A helical minibinder against a DUF2384 domain-containing protein from Oceanospirillaceae

Target sequence: MNSNQKQGSEALAAINALFPEVDIMTPAGNLSAVRKGVSGEALRSIVNIVGERNLIAKTIGKDVSTLSKSYRLKRLSPIASDNLIGTLRVYVRAVMIYDSVDVAKEWMNTSIPALGGEIPISLLDTHAGRELVNLTLRKIESGEYV

Starting binder, 84 residues: SEEEEKLIEKIISYFERAWALFQKLLSKVKSPNMKRFFRTIKYLVRKVAKLIEELKKSDDKVEVLKKMLKIMKKIYGIARLQAQ

The binder meets the target mainly through its second and third helices. Helix 2 lies along target residues Y98 to S111, past the acidic D99 and E106. Helix 3 reaches target I97, Y98, A114 and the C-terminal stretch from I140 onward, where helix 1 also touches. All structures and changes in binding described here are computed, not measured. Mutations are always in the binder, and each mutant is built on and compared with the working design, the best one so far.

1. With R36N, the binder is predicted to bind the target far less readily. R36, in helix 2, lies against target N109 and hydrogen-bonds to its backbone, whereas asparagine only grazes target E106, N109 and T110. It is probably too short to make that bond. Binder L44 also loses touch with target Y98, and we keep the starting design.

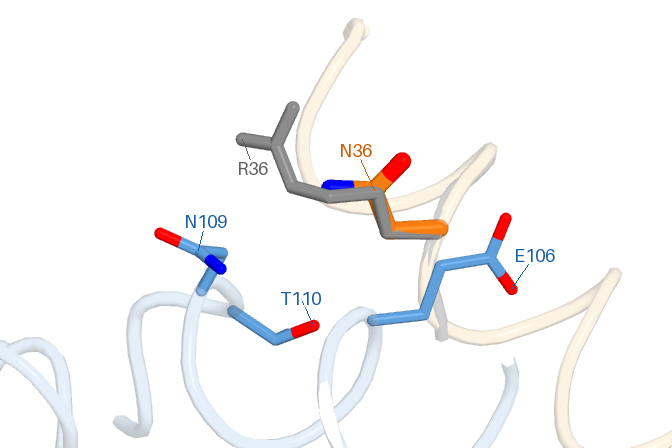
R36N beside target E106, N109 and T110, with the old side chain in gray, the new one in orange and target residues in blue. The close-ups each come from a single predicted structure, whose polar contacts are dashed; some don't hold up in repeat predictions, and the text doesn't count them.

2. Consider T40V, which improves predicted binding. T40, a turn further along helix 2, rests against target Y98 and V103; valine keeps both and adds target E106 and W107. The swap replaces a hydroxyl with a methyl at almost constant size, which likely suits these largely nonpolar surroundings. This mutant becomes the working design.

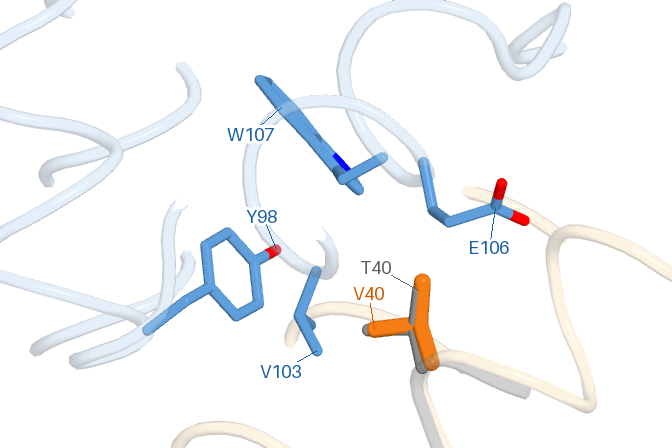
T40V with target Y98, V103, E106 and W107.

3. My expectation from the modelling is that Y76Q with Q82D weakens binding severely. Both lie in helix 3, where Y76 brushes target G143 and Q82 hydrogen-bonds to the backbone of target S111. The mutant has no reliable placement on the target, so I cannot describe its contacts or divide the blame. Aspartate cannot donate a hydrogen bond as glutamine does, which may contribute.

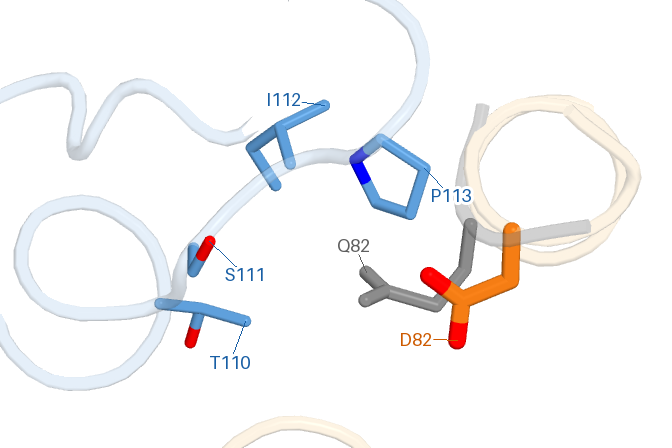
Q82D near target T110, S111, I112 and P113.

4. Given Y76A, the binder is predicted to bind less readily. The tyrosine's contact with target G143 is light, and alanine makes no lasting contact at all. Binder Y14 also comes away from target G143, and binder N33 from target T110, so the ring may help seat its neighbours. We keep the tyrosine.

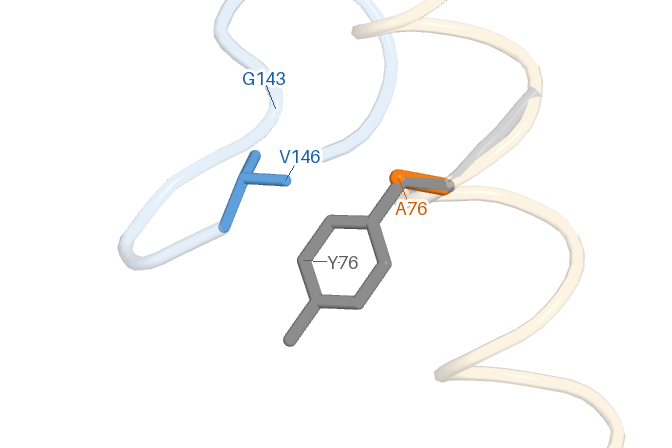
Y76A with target G143 and V146.

5. Take R36I, which sharply worsens computed binding. Isoleucine leans on target E106 but has no side-chain donor to replace arginine's bond to the target N109 backbone. Further along the helix, binder V40 loses its contact with target Y98, and binder Y43 its hydrogen bond to that residue's backbone. I infer that R36 helps hold helix 2 in position.

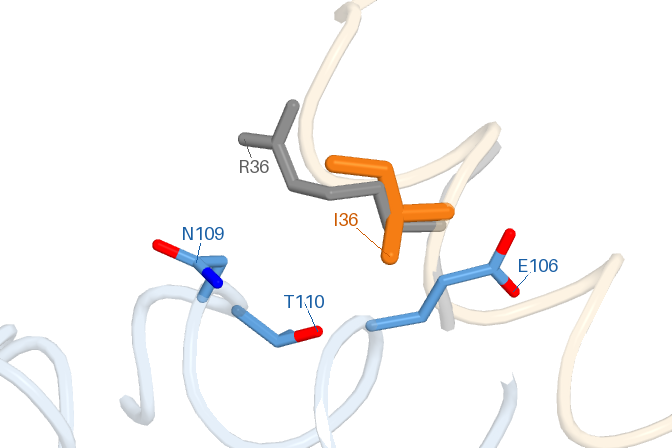
R36I with target E106, N109 and T110.

6. The prediction is that Q82I weakens binding. Near the end of helix 3, glutamine's hydrogen bond to the target S111 backbone gives way to a nonpolar contact with target I112. That seems a poor exchange, perhaps because it leaves a backbone group without its partner.

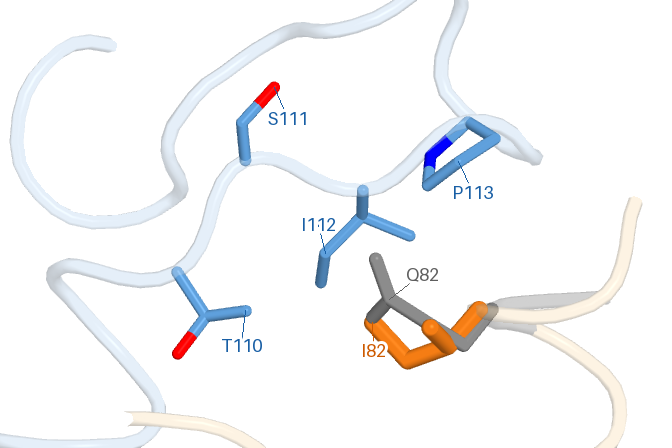
Q82I with target T110, S111, I112 and P113.

7. With L44M and L81A, the binder is expected to bind about as before. Methionine in helix 2 sits against target Y98 just as leucine does. In helix 3, alanine gives up the leucine's packing with target A114, T136 and I140 but retains the hydrogen bond to A114, which runs between backbones and needs no particular side chain. Binder K74 gains contact with target E141, while binder Y43 loses its bond to the target Y98 backbone. Gains and losses may cancel, and neither mutation is kept.

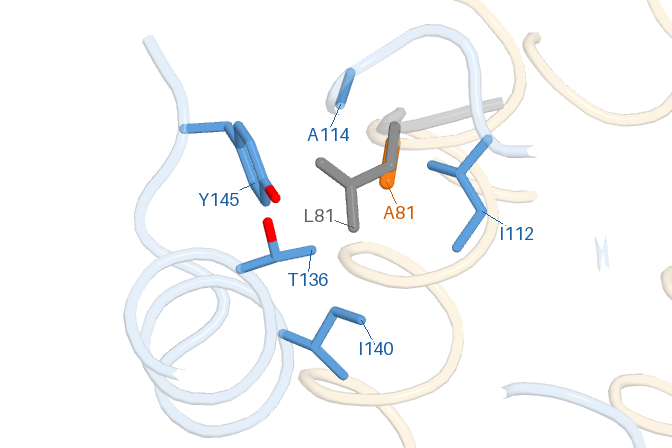
L81A with target I112, A114, T136, I140 and Y145.

8. Consider R80K, which leaves predicted binding essentially alone. Both residues lie against target Y145 from helix 3, and the lysine adds a hydrogen bond to it through its own backbone. A long, positively charged side chain of either kind seems to serve, so arginine stays.

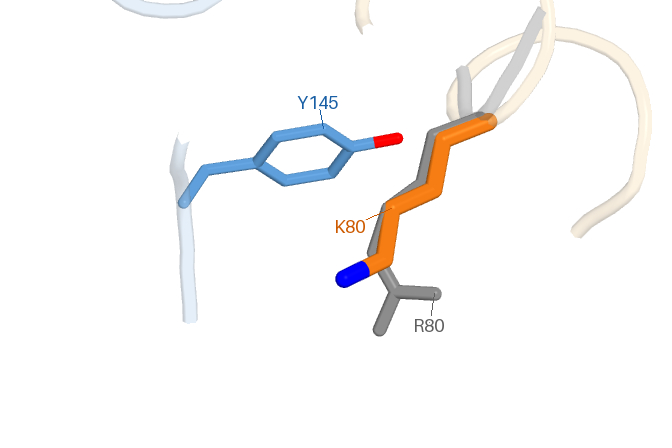
R80K with target Y145.

9. My reading of the prediction is that K28F with I78N strengthens binding. Position 28 lies in a loop and has no stable contact with the target as either residue. In helix 3, I78 touches target Y98 and I140; asparagine stays against I140 and hydrogen-bonds to Y98. An amide is a reasonable partner for a tyrosine hydroxyl, so this bond is the visible candidate, but an indirect effect of F28 cannot be excluded. Both mutations join V40 in the working design.

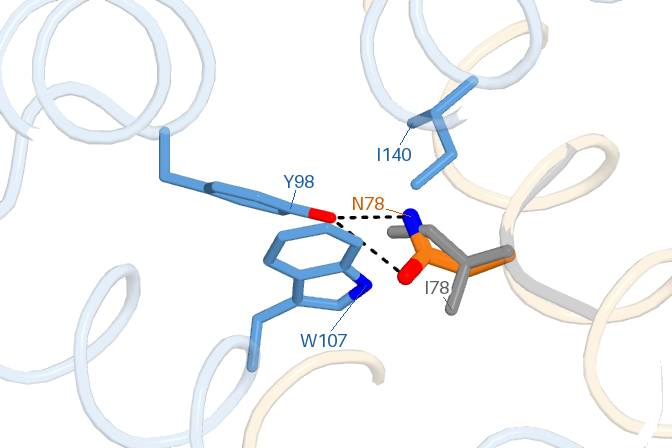
I78N with target Y98, W107 and I140.

10. Carrying Y14R, the binder is predicted to bind much less readily. Y14 reaches from helix 1 to cover target G143 and hydrogen-bond to its backbone, while arginine finds no lasting partner. Glycine leaves the backbone exposed, and a flat, rigid ring probably fits there better than a flexible charged chain. A new contact between binder L81 and target T136 does not make up the loss.

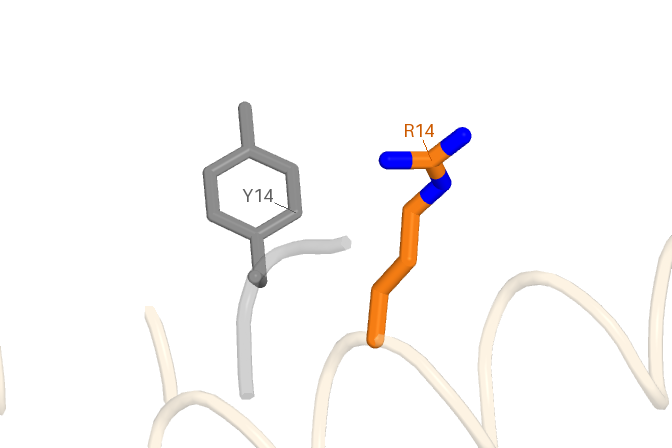
Y14R, with the old binder laid onto the new pose and no target residue close enough to draw.

11. Take Y43H with K50R, which together make little difference to computed binding. Y43, in helix 2, touches target N4, S100 and V103 and hydrogen-bonds to the backbone of target Y98 and D99. Histidine retains N4, V103 and the Y98 bond, apparently enough. Further along the helix, position 50 only skims target N2 as either lysine or arginine. The working design is unchanged.

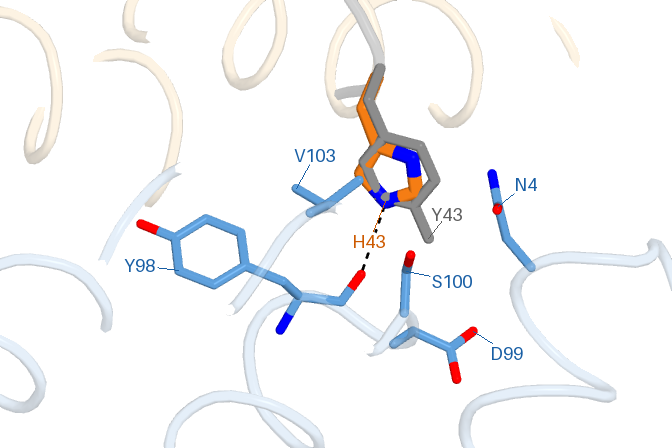
Y43H with target N4, Y98, D99, S100 and V103.

12. I expect from the calculation that R39K with V40W weakens binding drastically. In helix 2, R39 forms a salt bridge with target E106, and V40 nestles among target Y98, V103, E106 and W107. The mutant yields no trustworthy pose. Lysine preserves the charge, so I suspect tryptophan is too bulky for the valine's place, though neither mutation is tested alone.

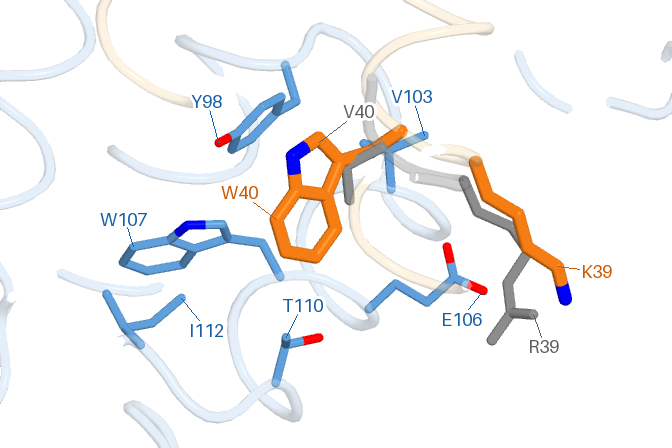
V40W and R39K with target Y98, V103, E106, W107, T110 and I112.

13. With Y43H alone, the binder is predicted to bind much as before. Histidine keeps target V103 and the bond to the target Y98 backbone, while letting go of target N4, D99 and S100. Those outer contacts thus look dispensable, but there is no gain and tyrosine stays.

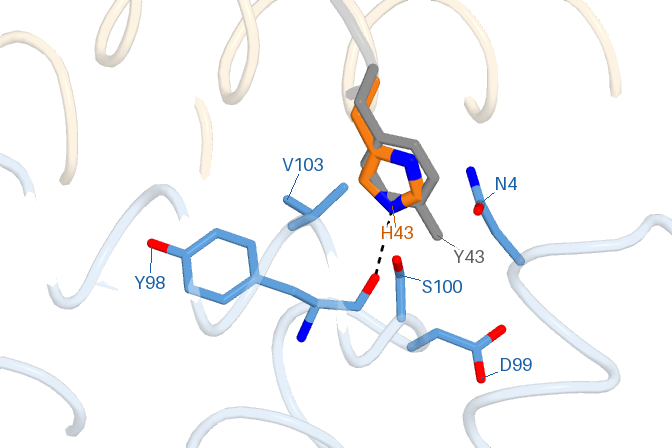
Y43H among target N4, Y98, D99, S100 and V103.

14. Consider F37H, which worsens modelled binding. Either ring in this helix 2 position only brushes target T110, and binder L81 picks up target T136, so the contacts do not explain the decline. Phenylalanine may support the binder's own fold better than the more polar histidine.

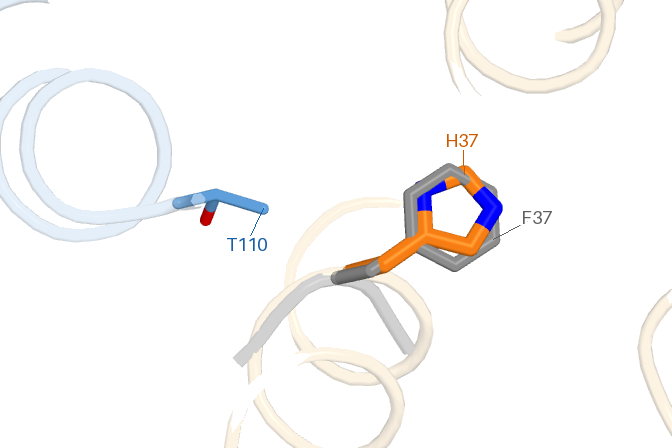
F37H with target T110.

15. The forecast is that E63K leaves binding about unchanged. Neither residue, early in helix 3, has a persistent contact with the target, which probably explains why reversing the charge matters so little. It is not carried forward.

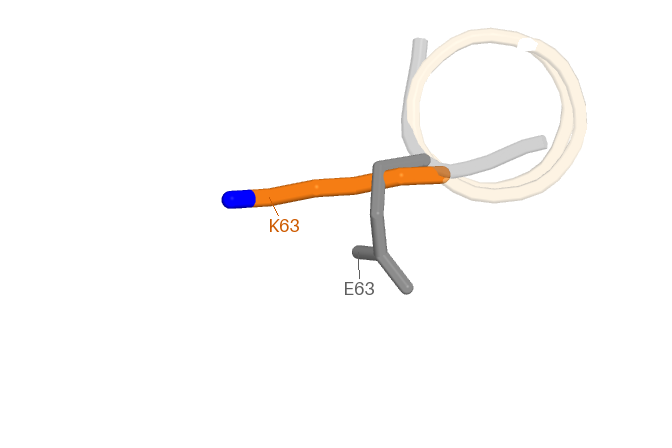
E63K, with no target residue close enough to draw.

16. Given Y14R and Y43H together, the binder is predicted to bind less readily. Arginine again forfeits the packing and hydrogen bond at target G143. Histidine holds target N4, V103 and the Y98 backbone, and binder N78 gains packing against target Y98. Since Y43H alone is neutral and Y14R alone is damaging, position 14 is the likely cause, although the contacts do not clearly show why the drop is milder here.

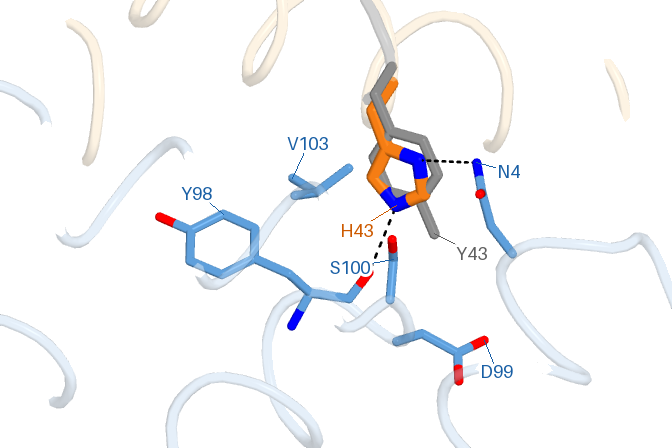
Y43H in the double mutant, with target N4, Y98, D99, S100 and V103.

17. Take R36H with N78Q, which lowers predicted binding. Histidine hydrogen-bonds to target E106 and touches target N109 and T110 but, like the other replacements for R36, misses the N109 backbone. Glutamine keeps the bond to target Y98 and loses target I140. Binder N33 also loses its hold on target T110 and the S111 backbone. Either mutation could contribute, and neither is kept.

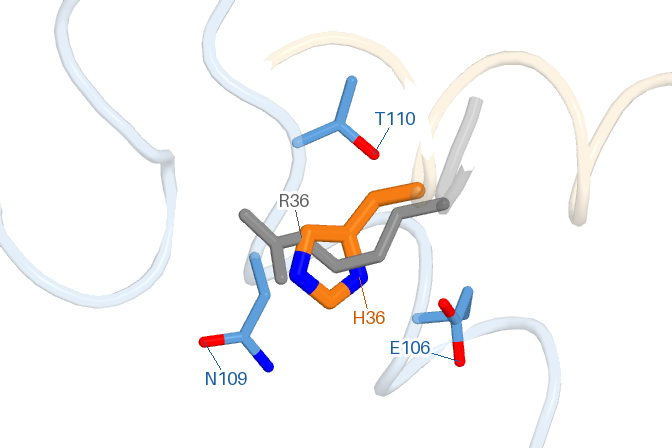
R36H with target E106, N109 and T110.

The best design overall is the mutant from paragraph 9, carrying K28F, T40V and I78N. It is predicted to bind far better than the start, with a confidently modelled interface.

Final binder: SEEEEKLIEKIISYFERAWALFQKLLSFVKSPNMKRFFRVIKYLVRKVAKLIEELKKSDDKVEVLKKMLKIMKKIYGNARLQAQ

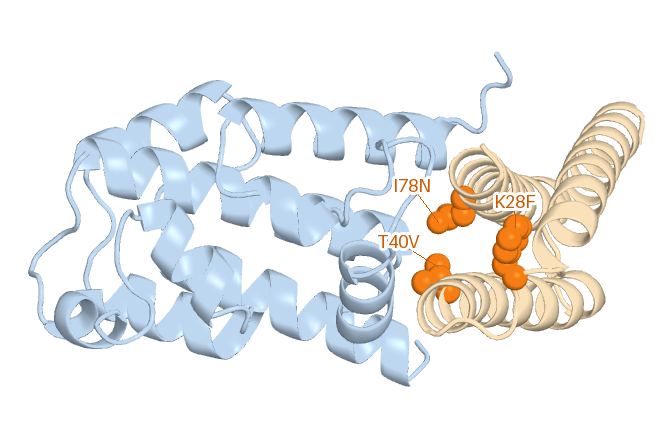
The final complex, with the target in pale blue, the binder in pale orange and the side chains that differ from the start as orange spheres.

For this target, the predictions favor a compact nonpolar contact flanked by hydrogen bonds to the target's backbone. Binder position 40 wants a small hydrophobic residue such as valine against target Y98, V103 and W107. The backbone bonds that appear to matter come from binder R36 to target N109, Q82 to target S111, and Y14 to target G143, with the ring of binder Y76 nearby. Asparagine at 78, bonded to target Y98, is favored with the caveat that it arrives together with F28. The salt bridges from binder R39 and K47 to target E106 and D99 are present from start to finish, though their worth is never isolated.

The models tolerate histidine at binder position 43 and lysine at 63 or 80. They argue against shorter side chains at 36, isoleucine at 82, arginine at 14, alanine at 76, histidine at 37 and, probably, a bulky ring at 40.